Engineer: The target is an HTH cro/C1-type domain-containing protein: MLLGERIRELRAEHGVLQRQLAALLEIDTPMFSKIERGDRRAKRTQVIQLAEYFKIDKNELLTLWLADKVLDAVEDEDELKHDAIEVAQKKIG

The starting minibinder is: PSSVSKALKEKIIDDVVSALSKLVEESGPGAGSLEFYMQVDKIQENLIDYYAAGVSKVDKDVIIDLIVNTVQKFVADLEAALAQ

A model of the two together, with the target as the first chain:
């Protein structure tokens, strides 16, 4: 998952452990691991908290977070997923 | 409901403890360093990938909970020992 991969990169770059970010978000460490792996979706507020912690533009993480939602919606649509995304892209401009 | 047997849970715990004990031995004075914790994280993720491959969502949740909590308990015990 795009958000989780980015969070793992940021965590490695900053030398931060999963339990430290779990404490920041006020969740247990297994739940943070699931969010980072993409098995659970973070709340929008949690994504913003992570961006503030890492001192990066929140829109970077929120864009990945939204992209993950789009990818989940079309995950099993191998024949139509490209067309569906193209139609949606044209509609939003 | 979860289909993760007691025997599988015990095997998973044993594998976590064995891998982390070996890492502590190999790290020597470096146990408890940032580099050590980055390796703990890598071991945790590799064991999750191995045991959760192809399992149901319910079983995956159980396996992640078990591995992460076992790692956390091991690390807590290690940190207590290092504080002596």
């Amino acid at each position: 998952m795009l958000l989780g991969e980015r969070i793992r990169e940021l965590r490695a770059e900053h030398g931060v452990l999963q339990r430290q970010l779990a404490a920041l978000l006020e969740i247990d460490t297994p739940m943070f691991s699931k969010i980072e792996r993409g098995d659970r979706r973070a709340k929008r507020t949690q994504v913003i908290q992570l961006a503030e912690y890492f001192k990066i533009d929140k829109n970077e993480l929120l864009t990945l977070w939204l992209a993950d939602k789009v990818l989940d919606a079309v995950e099993d649509e191998d024949e139509l997923k490209h067309d569906a995304i193209e139609v949606a892209q044209k509609k939003i401009g | 409901p979860s289909s993760v047997s007691k025997a599988l849970k015990e095997k998973i715990i044993d594998d976590v403890v064995s891998a982390l004990s070996k890492l502590v031995e190999e790290s020597g004075p470096g146990a408890g360093s940032l580099e050590f914790y980055m390796q703990v994280d890598k071991i945790q993720e590799n064991l999750i990938d191995y045991y959760a491959a192809g399992v149901s969502k319910v079983d995956k949740d159980v396996i992640i909970d078990l591995i992460v909590n076992t790692v956390q308990k091991f690390v807590a015990d290690l940190e207590a020992a290092l504080a002596q």

Where do they meet?

Analyst: The binder's second and third helices cover a basic patch formed by the target's R8, R11, R19, K34, R37 and R40, alongside G15, L17, Q18, T29, P30 and D39. Every structure and binding effect here is computed, not measured. Each candidate is compared with the template, meaning the best design so far.

Engineer: Would changing the binder's Y to M at position 37 and E to W at position 79 disrupt binding?

Analyst: Yes, predicted binding weakens. M37 still rests on the target's L17, but W79 merely lies against the target's R19, where E79 forms a salt bridge. Losing that charge pair may be the cost.

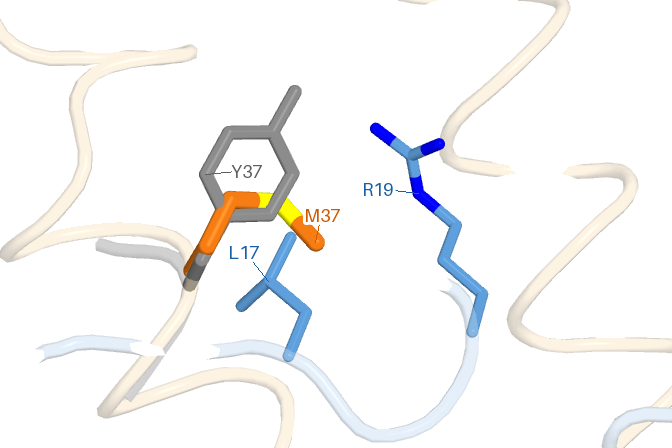
Y to M at position 37 near the target's L17 and R19, with the old side chain gray, the new one orange and target residues blue. The close-ups each come from a single predicted structure, whose polar contacts are dashed; the description keeps to bonds found in a majority of the models.

Engineer: Are I to Q at position 64 and V to Q at position 68 likely to strengthen binding?

Analyst: No, they probably weaken it greatly. In the template's third helix, I64 packs against the target's K34, and V68 against its T29 and P30. The candidate has no reliable docked arrangement, perhaps because polar amides suit this nonpolar packing poorly.

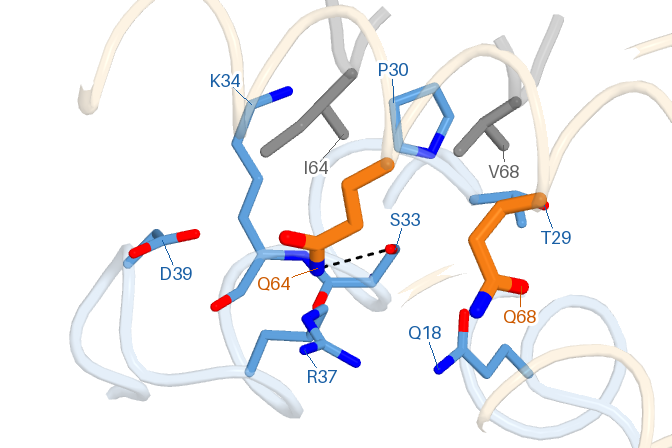
I to Q at position 64 and V to Q at position 68, near the target's T29, P30 and K34.

Engineer: What are D to E at position 41 and E to D at position 45 likely to do?

Analyst: Likely enhance binding. On the second helix, the longer E41 keeps the salt bridge to the target's R11, adds packing on its L17 and Q18, and hydrogen-bonds to the Q18 backbone. D45 still pairs with the target's R8 and R37, though near its like-charged E36. The extra reach at 41 plausibly helps, and both replacements enter the template.

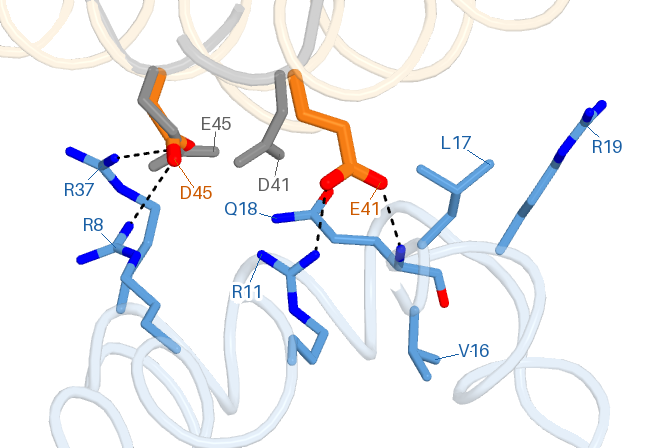
D to E at position 41 and E to D at position 45, with the target's R8, R11, L17, Q18 and R37.

Engineer: Does a candidate with E to D at position 41 and Q to Y at position 72 bind less well than this template?

Analyst: Yes, far less well in the prediction. D41 retains the target's R11 but loses L17 and Q18. On the third helix, Y72 lies against the target's R19, whereas Q72 touches T29. Either shift could contribute.

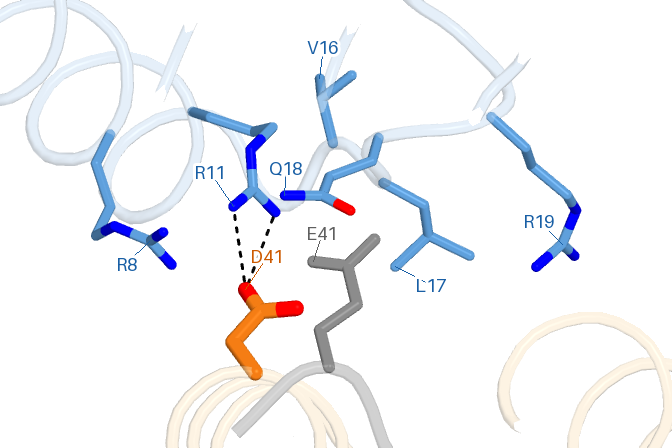
E to D at position 41, near the target's R11, L17 and Q18.

Engineer: Assume L to V at position 34 and E to K at position 41. Is binding predicted to drop?

Analyst: Yes, sharply, and no dependable pose emerges. The template's L34 covers the target's G15 and L17, which a shorter valine may not reach. Lysine at 41 would bring positive charge toward the target's R11, probably repelling it.

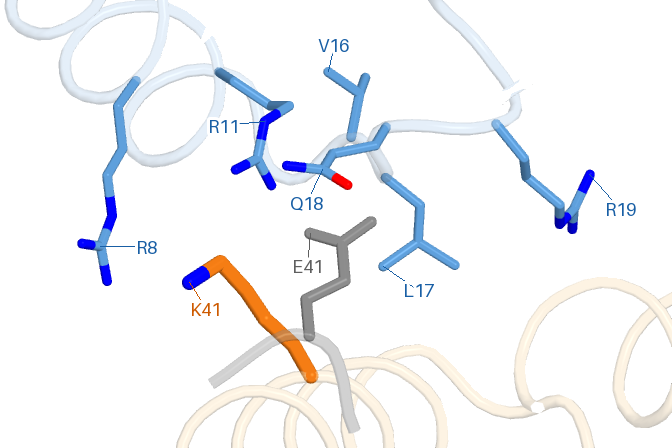
E to K at position 41, near the target's R8, R11 and Q18.

Engineer: Explain briefly how I to L at position 48 and D to S at position 49 change binding.

Analyst: They erode predicted binding. L48 packs on the target's R37 as I48 does, but neutral S49 only grazes it. Both D49 and D45 lose their salt bridges to that arginine, which seems the likelier cause.

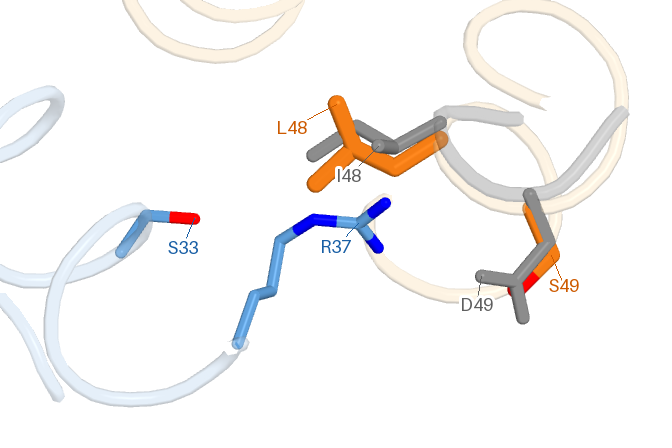
I to L at position 48 and D to S at position 49, beside the target's S33 and R37.

Engineer: Would V to L at position 68 and E to K at position 79 disrupt binding?

Analyst: Yes, severely, according to the prediction, which finds no trustworthy placement. Leucine might crowd the target's T29 and P30, where V68 fits, while lysine replaces the acid paired with the target's R19 with a like charge.

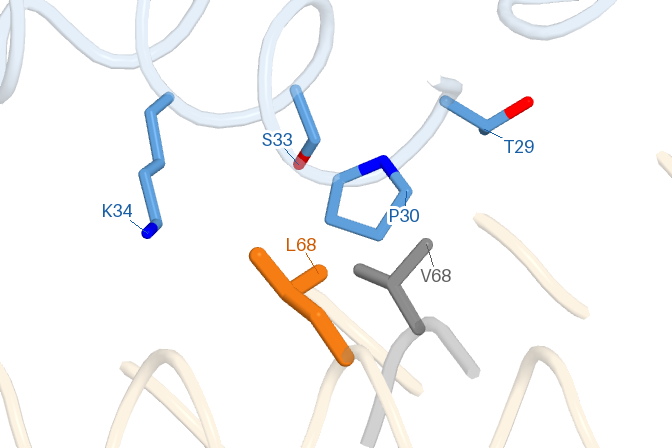
V to L at position 68, near the target's T29 and P30.

Engineer: Are E to Q at position 41 and D to S at position 49 likely to strengthen binding?

Analyst: No, they probably weaken it a great deal. Q41 preserves the packing and backbone hydrogen bond but cannot form the salt bridge to the target's R11, and S49 again gives up the one to its R37. Similar shape apparently cannot make up for the missing charges.

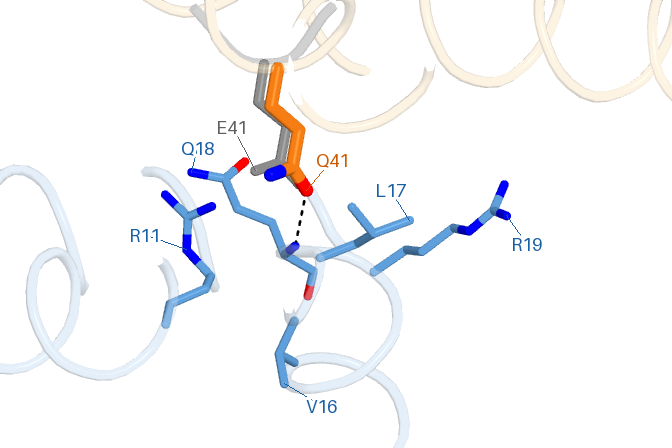
E to Q at position 41, with the target's R11, L17 and Q18.

Engineer: What are Y to W at position 37 and D to W at position 49 likely to do?

Analyst: Likely diminish binding greatly. W37 stays on the target's L17, but W49 makes no lasting contact in place of the salt bridge to the target's R37. That again suggests 49 needs an acid, although the bulk at 37 could also matter.

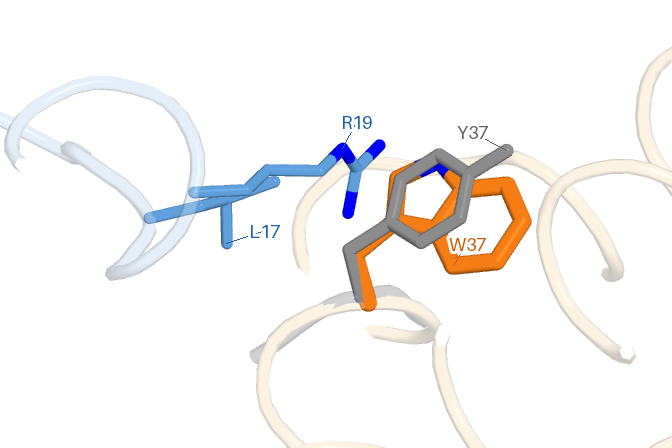
Y to W at position 37, near the target's L17 and R19.

Engineer: Does a candidate with E to Y at position 41 and Q to L at position 44 bind less well?

Analyst: Yes, it is predicted to bind much less well, and its position on the target is uncertain. Tyrosine lacks the charge E41 offers the target's R11, and leucine cannot make the hydrogen bond from Q44 to the target's Q18. This polar spot probably suits neither.

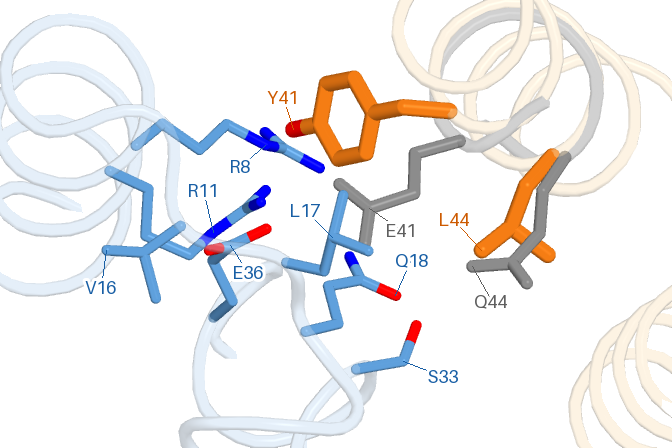
E to Y at position 41 and Q to L at position 44, laid onto the template's pose near the target's R11 and Q18.

Engineer: Assume K to E at position 42 and V to Y at position 75. Is binding predicted to drop?

Analyst: No, it's predicted to rise. Y75, on the third helix, packs against the target's R19, which V75 hardly reaches. Position 42, on the second, has no stable contact either way, though an acid may suit the basic surface. The credit can't be divided, and both join the template.

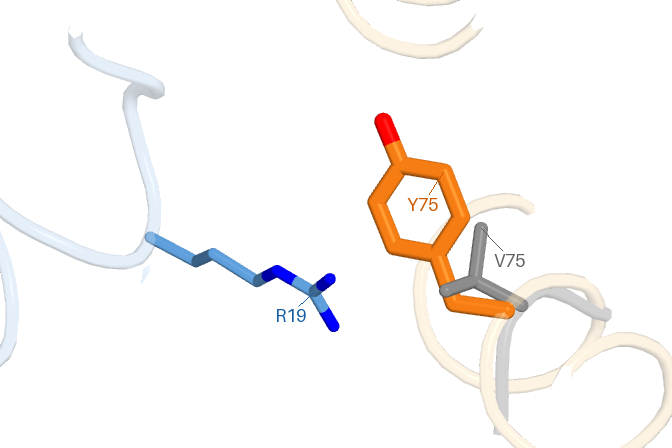
V to Y at position 75, beside the target's R19.

Engineer: How do N to V at position 69 and E to Q at position 79 change binding?

Analyst: They erode it heavily in the model. Position 69 only brushes the target's P30 before and after, while Q79 loses hold of the target's R19. The missing negative charge is the likelier explanation.

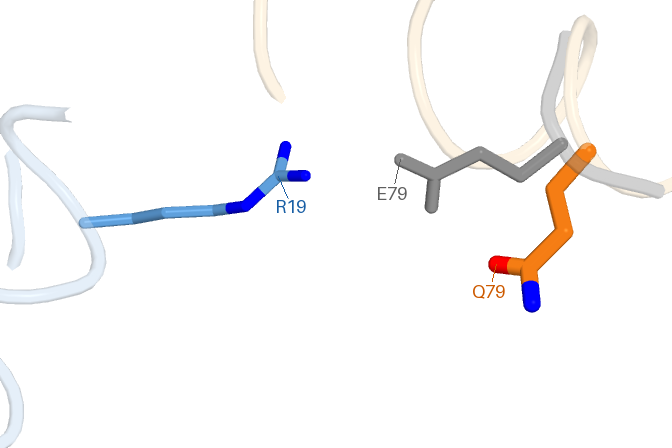
E to Q at position 79, near the target's R19.

Engineer: Would A to K at position 19 and V to A at position 40 disrupt binding?

Analyst: No, they enhance predicted binding, and the template takes both. These positions, on the first and second helices, make no consistent target contact before or after, and Y75 even loses its packing on the target's R19. The contacts don't explain this gain.

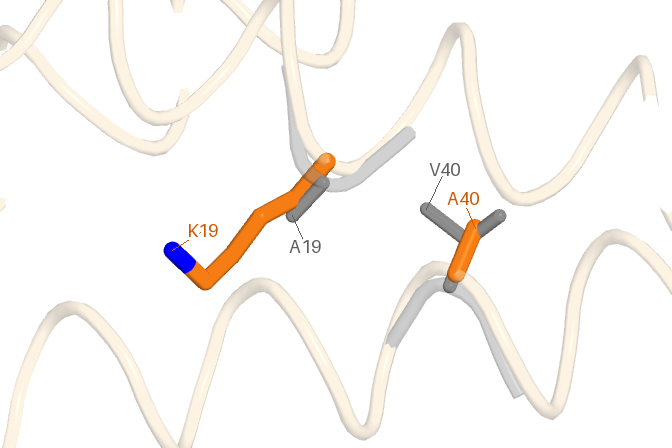
A to K at position 19 and V to A at position 40, with no target residue close enough to draw.

Engineer: Are I to L at position 64 and Y to I at position 75 likely to strengthen binding?

Analyst: No, they probably weaken it. L64 keeps the target's K34 and adds its P30, while I75, like Y75 now, scarcely meets its R19. The contacts offer no clear reason for the decline.

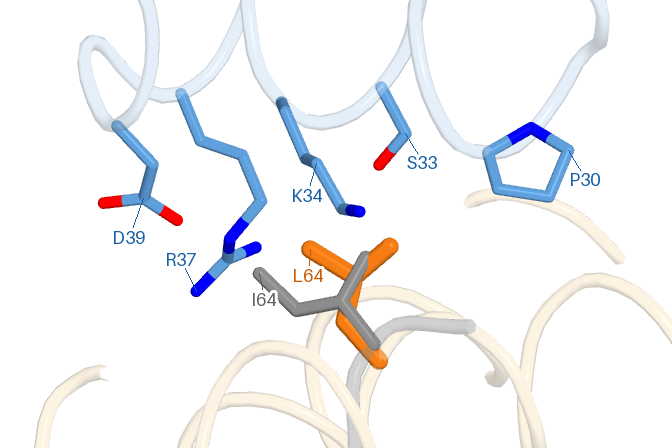
I to L at position 64, near the target's P30 and K34.

Engineer: What are I to F at position 64 and E to S at position 79 likely to do?

Analyst: Likely diminish binding by a wide margin. F64 spans the target's K34 and R37, but the binder's K60 stops packing on the target's D39, and S79 leaves the target's R19 without that salt bridge. The lost acid may outweigh any added packing.

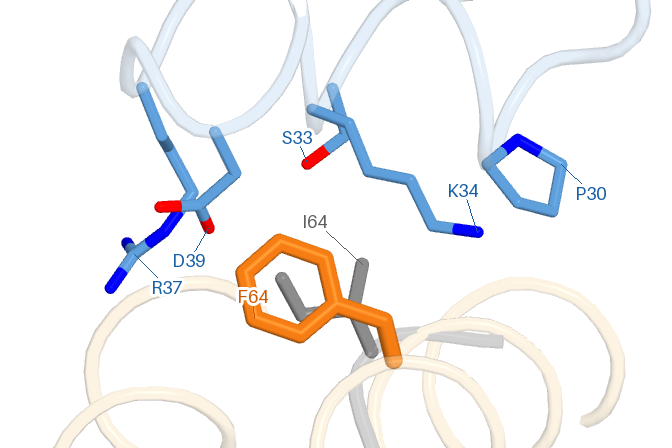
I to F at position 64, with the target's K34, R37 and D39.

Engineer: Does a candidate with L to K at position 34 and N to R at position 69 bind less well?

Analyst: Yes, less well as modelled. The binder's K34 hydrogen-bonds to the backbone of the target's G15, giving up leucine's packing on G15 and L17. R69 gains a salt bridge to the target's D28 and packs on its P30. These new contacts apparently don't repay the lost nonpolar cover.

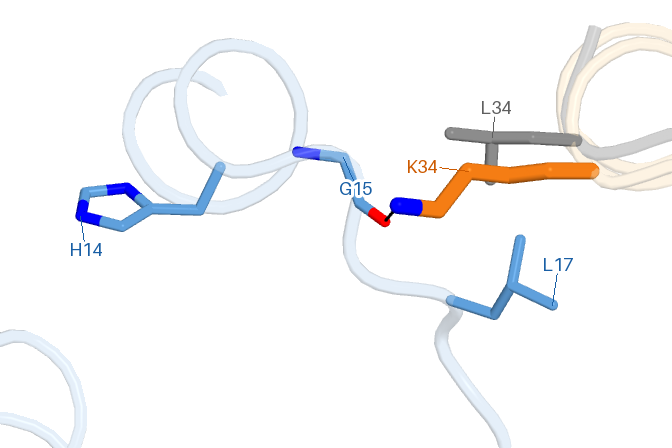
L to K at position 34, beside the target's H14, G15 and L17.

Engineer: Assume Y to E at position 37 and D to S at position 45. Is binding predicted to drop?

Analyst: Yes, it's predicted to drop. E37 stays on the target's L17 and pairs with its R19, but E79 loses that partner. S45 forfeits the salt bridges to the target's R8 and R37, plausibly the main cost.

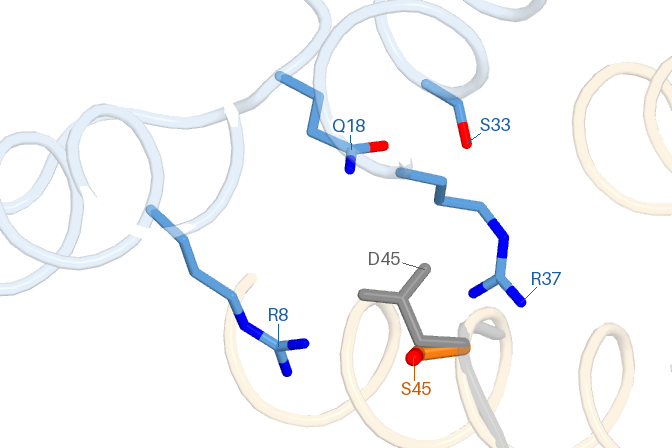
D to S at position 45, near the target's R8 and R37.

Engineer: How do Y to H at position 37 and D to E at position 61 change binding?

Analyst: They erode predicted binding. H37 still touches the target's L17. On the third helix, D61 bridges the target's K34 and R40, whereas E61 pairs with R40 and only packs on K34. E79 also loses the target's R19, so weaker charge pairing may be responsible.

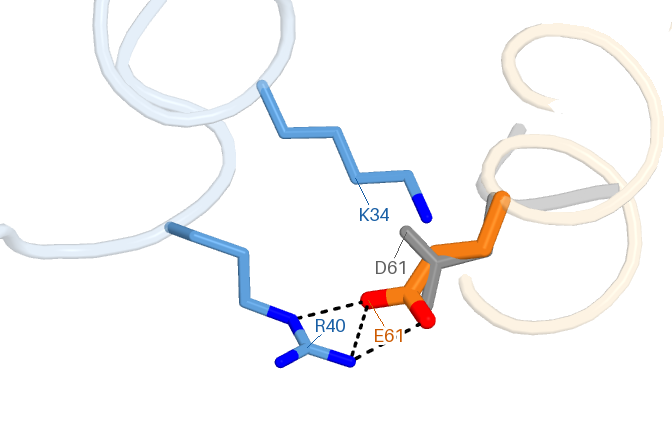
D to E at position 61, with the target's K34 and R40.

Engineer: Which design comes out best overall?

Analyst: The template carrying K19, A40, E41, E42, D45 and Y75. It is predicted to bind far better than the start, with a confidently modelled interface. Its sequence is: PSSVSKALKEKIIDDVVSKLSKLVEESGPGAGSLEFYMQAEEIQDNLIDYYAAGVSKVDKDVIIDLIVNTVQKFYADLEAALAQ

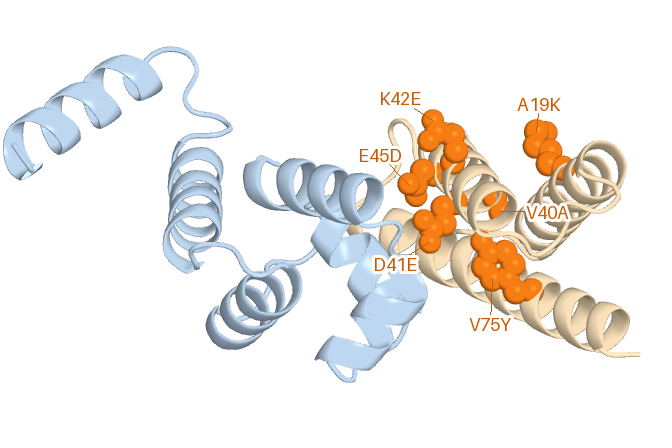
The final complex, with the target pale blue, the binder pale orange and side chains that differ from the start as orange spheres.

Engineer: What does this target want from a binder?

Analyst: The predictions favor acids facing its basic residues: the binder's E41 for R11, D45 for R8 and R37, D49 for R37, D61 for K34 and R40, D65 for K34, and E79 for R19. Length seems to matter too, with glutamate preferred at 41 and possibly aspartate at 61.

They also favor fitted packing, with the binder's L34 and Y37 on the target's L17, I48 on its R37, I64 on its K34 and V68 on its T29 and P30. The binder's Q44 and K60 add polar links to the target's Q18 and D39.

Avoid neutralizing or reversing the acids at 41, 45, 49 and 79, and be wary of polar or larger side chains at 64 and 68. Because the replacements come in pairs, these preferences are inferences, and extra contacts alone don't ensure better predicted binding.